The target is a bulb-type lectin domain-containing protein from Streptomyces.

Target sequence: MQASQTLYAPFALNHNESVSSNTATLVMQSDGNLVVYDEFGRARWASRTVGQGWTAQFQTDGNFVVYTRNGRAVWDSKTAGHPGSRLAVQDDGNVVIYDGSQAIWSTGTAH

Starting antibody Fv (heavy chain H: and light chain L:, each numbered sequentially; unprefixed residues are the target's): VH: QVQLQQSGAEVKKPGSSVKVSCKASGGTFSDYAYSWVRQAPGQGLEWMGGIDPLYGTANYAQKFQGRVTITADESTSTAYMELSSLRSEDTAVYYCAQGRNLYSFLQYWGKGTLVTVSS VL: SYVLTQPPSASGTPGQRVAISCSGSNSNSVIPKVHWYQQLPGAAPKLLIYSNKYRPSGVPDRFSGSNSGTSASLAISRLQSEDEADYYCAALGSGEELYVFGGGTKVTVL

Structure prediction before any mutation:
Amino acid sequence: MQASQTLYAPFALNHNESVSSNTATLVMQSDGNLVVYDEFGRARWASRTVGQGWTAQFQTDGNFVVYTRNGRAVWDSKTAGHPGSRLAVQDDGNVVIYDGSQAIWSTGTAH
Amino acid sequence: QVQLQQSGAEVKKPGSSVKVSCKASGGTFSDYAYSWVRQAPGQGLEWMGGIDPLYGTANYAQKFQGRVTITADESTSTAYMELSSLRSEDTAVYYCAQGRNLYSFLQYWGKGTLVTVSS
Amino acid sequence: SYVLTQPPSASGTPGQRVAISCSGSNSNSVIPKVHWYQQLPGAAPKLLIYSNKYRPSGVPDRFSGSNSGTSASLAISRLQSEDEADYYCAALGSGEELYVFGGGTKVTVL
């Protein structure tokens, strides 16, 4: 289903891999940035990891982390300690981490 | 009203190189990304690579890695694609196309440049 | 690598509805957001549908798109003779295949 996509840990985006809804594309770019684009191709959010990021990892501890090639964390969602969480790429354009019914992090990109 | 003006048709010998230009007008050059897409006679569209001029970052399809170089010159608002070690199967129309970024749909297209590779 | 599969051809008479599918290499795999391009004979491709279902300004509403998550579709309702063209789906790939086109569908208006 293309509307909203729900992703369960462990889940990874390597270079140029993406997940999309009708209104959002979450992509781990080859320049090292993790970006959310809207349906018009406008950047709405970024991890700001150009030149550093290698992979984006949604981890079983509930954290979403951009790592360098050498395994150093260069951005994270600060959601460690929430095992069993899910990552949603939503058709309202937001990207959200839920622990049960509670949103514990988002890109703030609903529109 | 973005327009992408491509250089004219070329006839090349096997083993040589070709460099096709794509001049953008009607917008700010570095706000967009430029992809190169080719189409051999009677065949479909094939993405070759693209560049984001703001970051200078080029991405190349595996098939062309090592033979293609994609560059951008902001002072002339022009993207370039150079394909080396030409073979007869490189005979195709080469299109440039503009999207908001390398990861977006290709909103505007040039008219194409026919490159013919023959002995 | 990632492949988008389209039927090689489709046909209809004026006024009919024609639909063109676009699916990934594995029939059950989630496919990414899809864009559609129209290529009239002798012309460059033109953006027809972006982000699965949205029409750029100037594209008639008889062109529509959808994506079920495992298959995308372009539909042409009220088919007209000027719709005779090649149609390509495209999506983000992965790794070095950043952008992938389907093989194209030739639509013939009988």

Every structure and effect here is computed, and none has been confirmed by experiment.

## Mutant 1

What would you expect from S to Y at H:104, G to P at L:93, S to Y at L:94 and G to V at L:95?

Prediction: Much weaker binding than the starting design.

No reliable pose emerges. L:G95 originally hydrogen-bonds through its backbone to target H15 and N16, while the other three residues only graze the target. All four replacements are bulkier, so crowding is plausible.

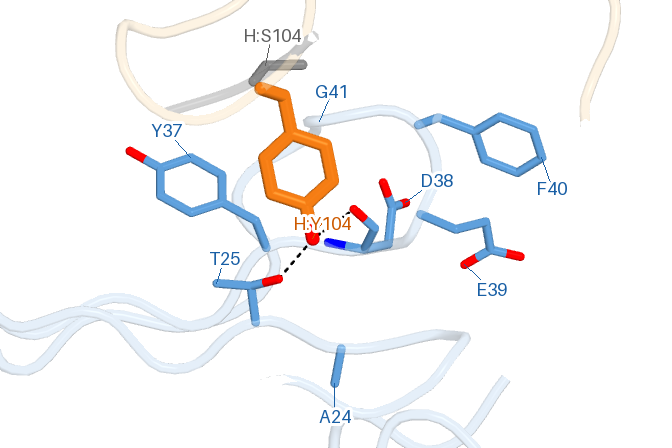
S to Y at H:104 near target Y37 and E39 to G41, with the old side chain gray, the new one orange and the target blue. These views use one predicted model apiece and draw its polar contacts as dashes; some don't hold up in repeat predictions, and the text doesn't count them.

## Mutant 2

Do Y to S at H:103 and P to S at L:32 impair binding?

Prediction: Yes, severely.

The complex cannot be modelled with confidence. L:P32 makes little contact, but H:Y103, in CDR-H3, lies against N16, V27, Q29 and Y37 and hydrogen-bonds to N16 and the S30 backbone. Serine is probably too short to do either job.

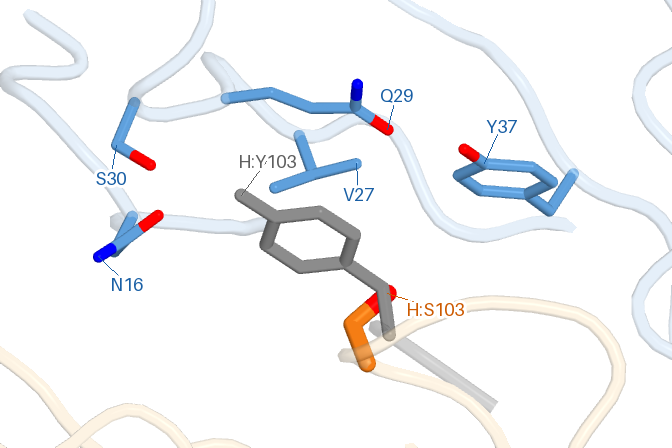
Y to S at H:103, overlaid on the earlier pose, with target N16, V27, Q29, S30 and Y37.

## Mutant 3

What do K to M at L:33 and L to H at L:92 do to the strength of the complex?

Prediction: They weaken it greatly.

The pose becomes uncertain. L:K33 contacts S20 and N22 and forms a hydrogen bond to T25 that methionine is unlikely to keep. L:L92 only brushes S18 and T25. Either mutation could be responsible.

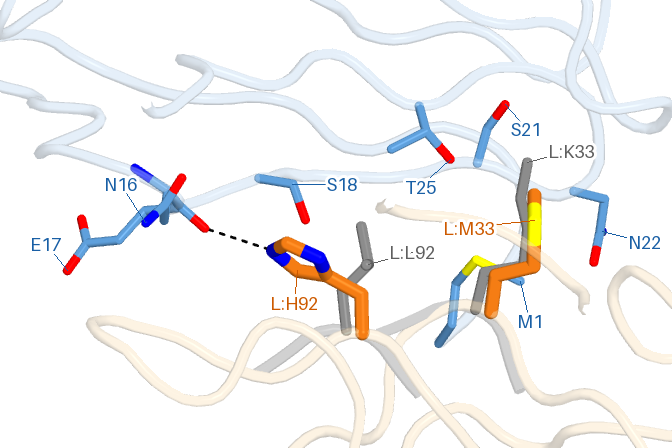
K to M at L:33 and L to H at L:92 near target S18, N22 and T25.

## Mutant 4

What are S to G at L:94 and G to S at L:95 likely to do to binding?

Prediction: Likely enhance it.

Both CDR-L3 residues now sit lightly against target H15, N16 and E17, and L:95 loses its backbone hydrogen bonds. The contacts do not explain the gain, though moving the flexible glycine may relax the loop. This becomes the best design so far.

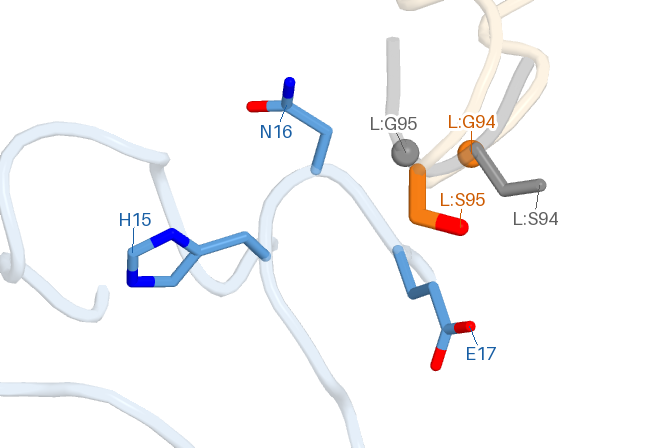
S to G at L:94 and G to S at L:95 beside target H15, N16 and E17.

## Mutant 5

How would you sum up the effect of L to P at H:102 with Y to H at L:54?

Prediction: A steep decline.

No dependable pose is found. H:L102 has no steady target contact, and L:Y54 rests on E39. Proline restricts the backbone and histidine offers a smaller ring, but their effects cannot be separated here.

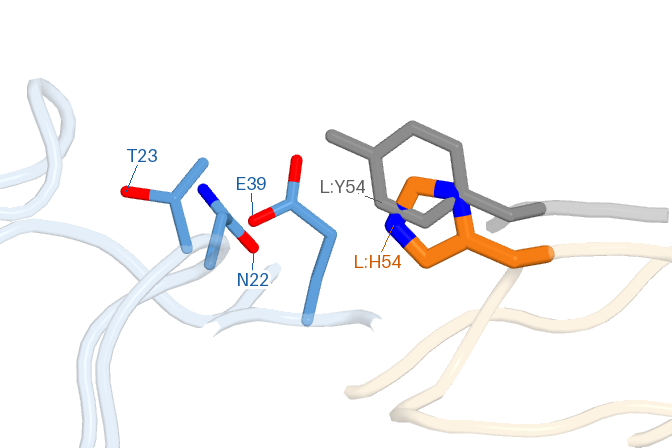
Y to H at L:54 near target N22, T23 and E39.

## Mutant 6

Could N to D at H:59, R to Y at H:100, N to T at H:101 and Y to L at L:54 tighten the hold?

Prediction: No, the hold is far looser.

The binder has no convincing placement. H:N59, H:R100 and H:N101 previously hydrogen-bond to S30, the F40 backbone and the G41 backbone respectively, while L:Y54 touches E39. Disturbing so many contacts together may be too much.

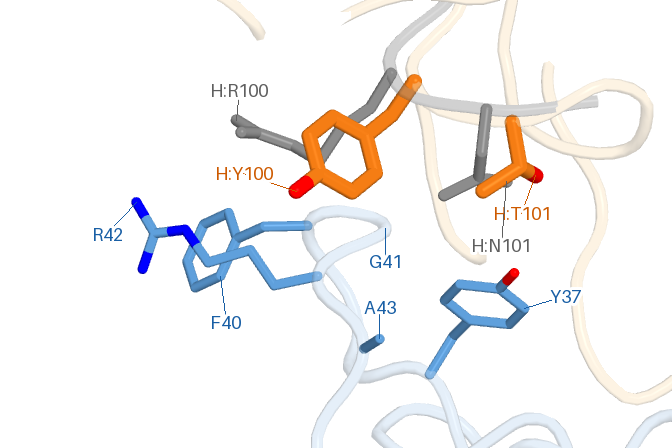
R to Y at H:100 and N to T at H:101, overlaid on the earlier pose, near target Y37 and F40 to A43.

## Mutant 7

What would you expect from R to Y at H:100 with N to G at L:52?

Prediction: Much weaker binding.

Tyrosine removes a positive charge near target R42, but gives up arginine's hydrogen bond to the F40 backbone and its packing against G41 and R42. Glycine loses the hydrogen bonds from L:52 to Q2 and N22, and L:K33 and L:Y50 also shed contacts. These losses apparently outweigh any relief of repulsion.

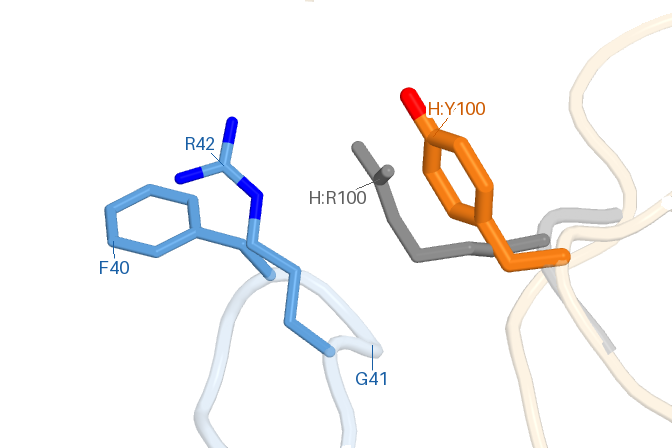
R to Y at H:100 beside target F40, G41 and R42.

## Mutant 8

Do P to R at L:32, K to L at L:33, Y to H at L:54 and P to A at L:56 impair binding?

Prediction: No, they improve it.

L:L33 keeps only the N22 contact, so lysine's bond to T25 is dispensable here. L:H54 still meets E39, L:R32 grazes S20, and L:A56 makes no steady contact. L:I31 trades its hydrogen bond to Q2 for a backbone pairing with S20 and packing on Q5, which suggests that CDR-L1 settles differently. All four mutations carry forward.

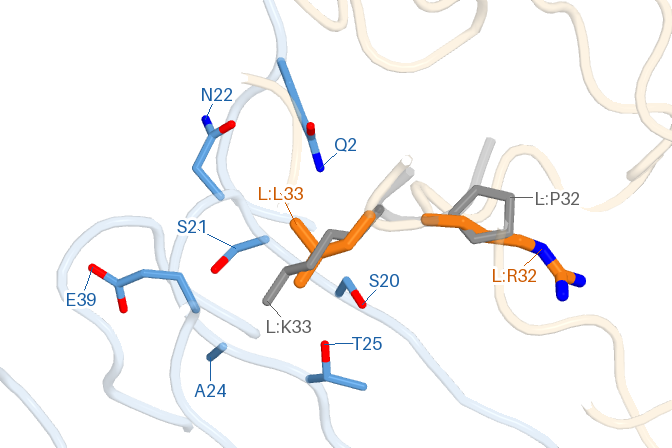
K to L at L:33 and P to R at L:32 near target Q2, S20, N22 and T25.

## Mutant 9

What do F to M at H:105, S to K at L:29, G to T at L:94 and L to F at L:98 do to the complex?

Prediction: They weaken it.

H:105 still meets F40 and L:98 still meets N16, but L:29 and L:94 lose their light contacts. Although H:Y55 gains V50, L:V30 leaves V19, and L:I31 loses Q5 and its pairing with S20. A loosened CDR-L1 may be the cost.

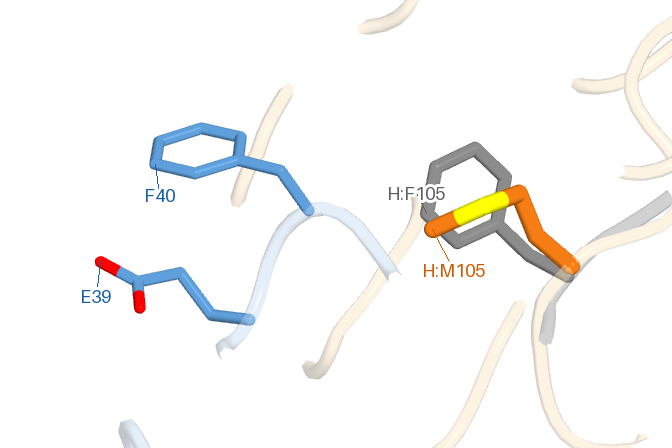
F to M at H:105 beside target E39 and F40.

## Mutant 10

What are Y to L at H:103, I to L at L:31, L to G at L:33 and Y to L at L:50 likely to do?

Prediction: Likely diminish binding sharply.

No credible pose remains. Leucine lacks the ring and hydroxyl of H:Y103. The other mutations alter residues that lie against Q2, A3 and Q5 (L:I31), N22 (L:L33) and F40 (L:Y50), so the blame may be shared.

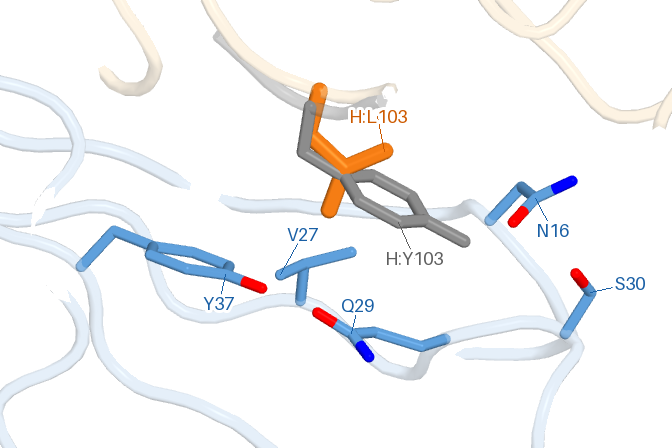
Y to L at H:103, overlaid on the earlier pose, with target N16, V27, Q29, S30 and Y37.

## Mutant 11

What follows from L to P at H:102 with E to Q at L:97?

Prediction: Improvement.

Neither position contacts the target steadily, before or after, so the effect seems indirect. In CDR-H2, H:Y55 gains V50 and H:T57 gains D31, although H:D52 nears the like-charged D31. Proline may brace CDR-H3, or removing a negative charge may help. Both mutations are kept. H:P102 and L:H54, which fare badly together in mutant 5, now coexist, so context evidently matters.

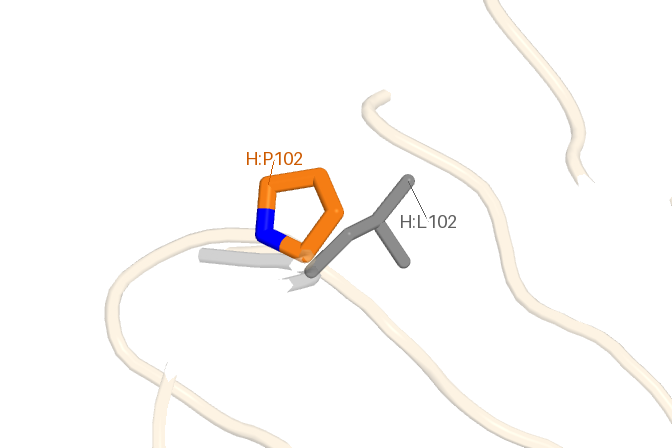
L to P at H:102, with no target residue close enough to draw.

## Mutant 12

Could R to N at L:32, L to A at L:33, H to Y at L:54 and S to G at L:95 give a tighter hold?

Prediction: No, a much looser one.

L:N32 hydrogen-bonds to S18, L:A33 trades N22 packing for a backbone bond to S20, L:Y54 adds N22, and L:G95 regains its bonds to target H15 and N16. However, H:Y55 leaves V50 and H:T57 leaves D31. The light-chain gains may come at the heavy chain's expense.

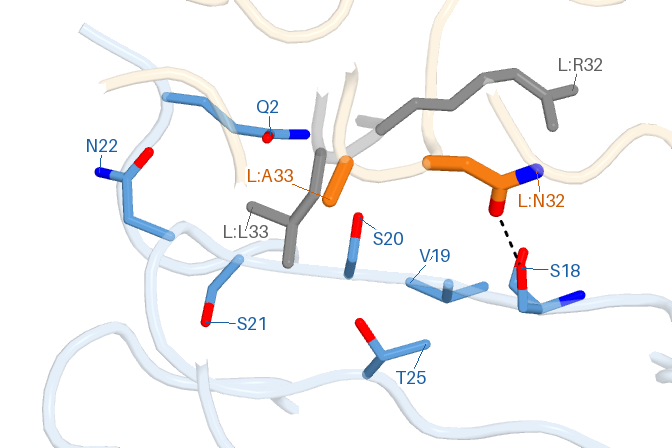
L to A at L:33 and R to N at L:32 near target S18, S20 and N22.

## Mutant 13

What would you expect from N to P at H:59, V to L at L:30, R to G at L:32 and S to G at L:95?

Prediction: Far weaker binding.

L:L30 settles against Q5, L:G32 stays peripheral, and L:G95 bonds to N16. But proline cannot replace the hydrogen bonds from H:N59 to N16 and S30. H:Y103 also loses its bond to N16, and H:Y55 leaves V50, again suggesting a weakened heavy-chain grip.

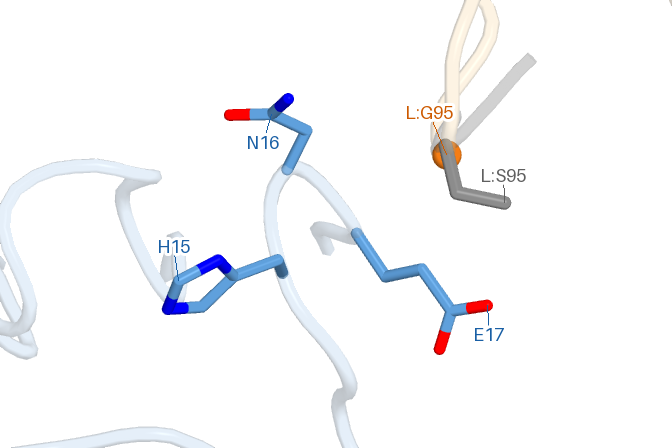
S to G at L:95 beside target H15, N16 and E17.

## Mutant 14

Do Y to M at H:55 and Y to L at H:103 impair binding?

Prediction: Yes, greatly.

The pose is again unreliable. One lost ring rests on V50, and the other spans N16, V27, Q29 and Y37. Every mutant that replaces H:Y103 fares this way, which points to its importance, though it is never changed alone.

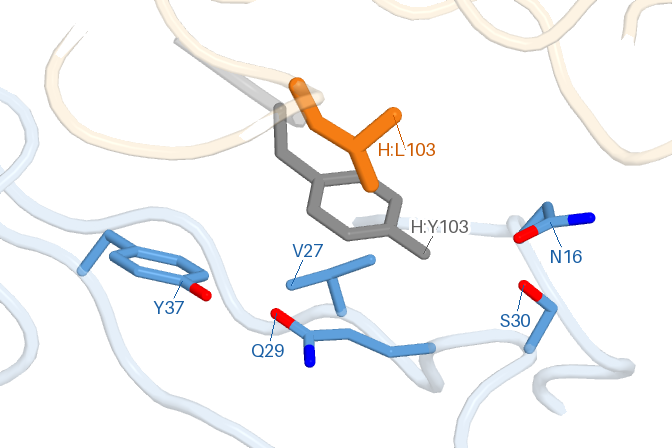
Y to L at H:103 with target N16, V27, Q29, S30 and Y37.

## Mutant 15

What do T to S at H:57 and S to T at L:51 do to the strength of the complex?

Prediction: They weaken it.

Without threonine's methyl group, H:57 no longer packs against S30 and D31. L:T51 keeps serine's contacts with E39, but L:H54 loses that residue while L:L33 gains S20. Either subtle change could account for the decline.

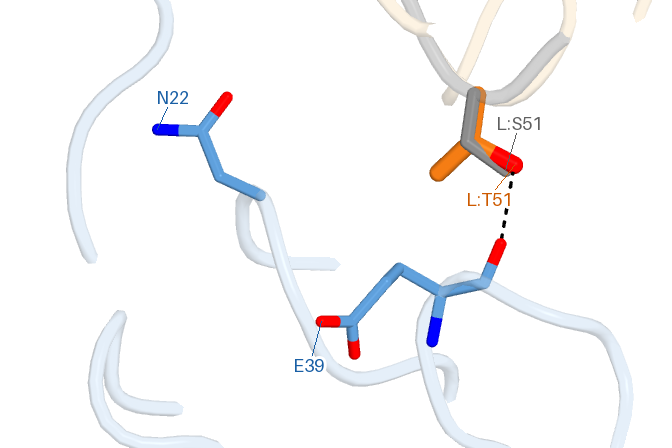
S to T at L:51 near target N22 and E39.

## What the target wants

The best design overall is mutant 11, which includes the mutations of mutants 4 and 8. It has a confidently modelled interface and is predicted to bind far better than the start.

Final sequence: VH: QVQLQQSGAEVKKPGSSVKVSCKASGGTFSDYAYSWVRQAPGQGLEWMGGIDPLYGTANYAQKFQGRVTITADESTSTAYMELSSLRSEDTAVYYCAQGRNPYSFLQYWGKGTLVTVSS VL: SYVLTQPPSASGTPGQRVAISCSGSNSNSVIRLVHWYQQLPGAAPKLLIYSNKHRASGVPDRFSGSNSGTSASLAISRLQSEDEADYYCAALGGSEQLYVFGGGTKVTVL

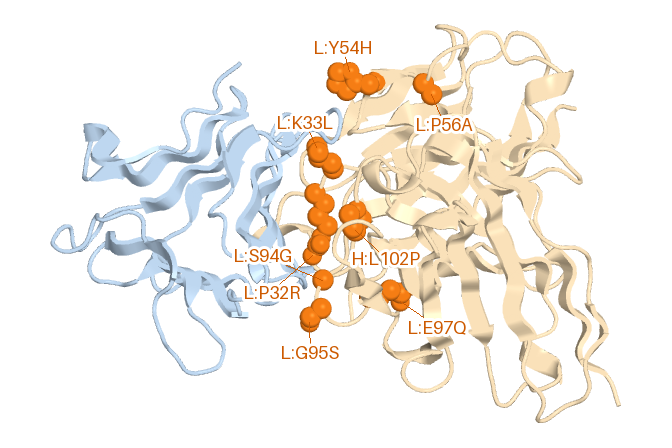
The final complex, with the target pale blue, the binder pale orange and the side chains that differ from the start as orange spheres.

The predictions favor tyrosine at H:103, offering both a ring and a hydroxyl to the patch formed by N16, V27, Q29, S30 and Y37. Around it they favor hydrogen-bonding side chains: H:N59 for N16 and S30, H:R100 and H:N101 for the F40 and G41 backbone, L:S51 for the E39 backbone, and L:N52 for N22. Aromatic H:F105 and L:Y50 cover F40, while H:Y55 and H:T57 extend the interface to V50 and D31.

They also favor aliphatic L:I31 against Q2 and S20, L:L33 against N22 and L:L98 against N16, with L:H54 on E39 and small L:G94 and L:S95 beside target H15 to E17.

They disfavor replacing H:Y103, stripping out the surrounding hydrogen bonds, adding bulk at L:93 to L:95, and gaining light-chain contacts while CDR-H2 loses its own. Because every mutant combines mutations, these preferences are inferred from groups of changes.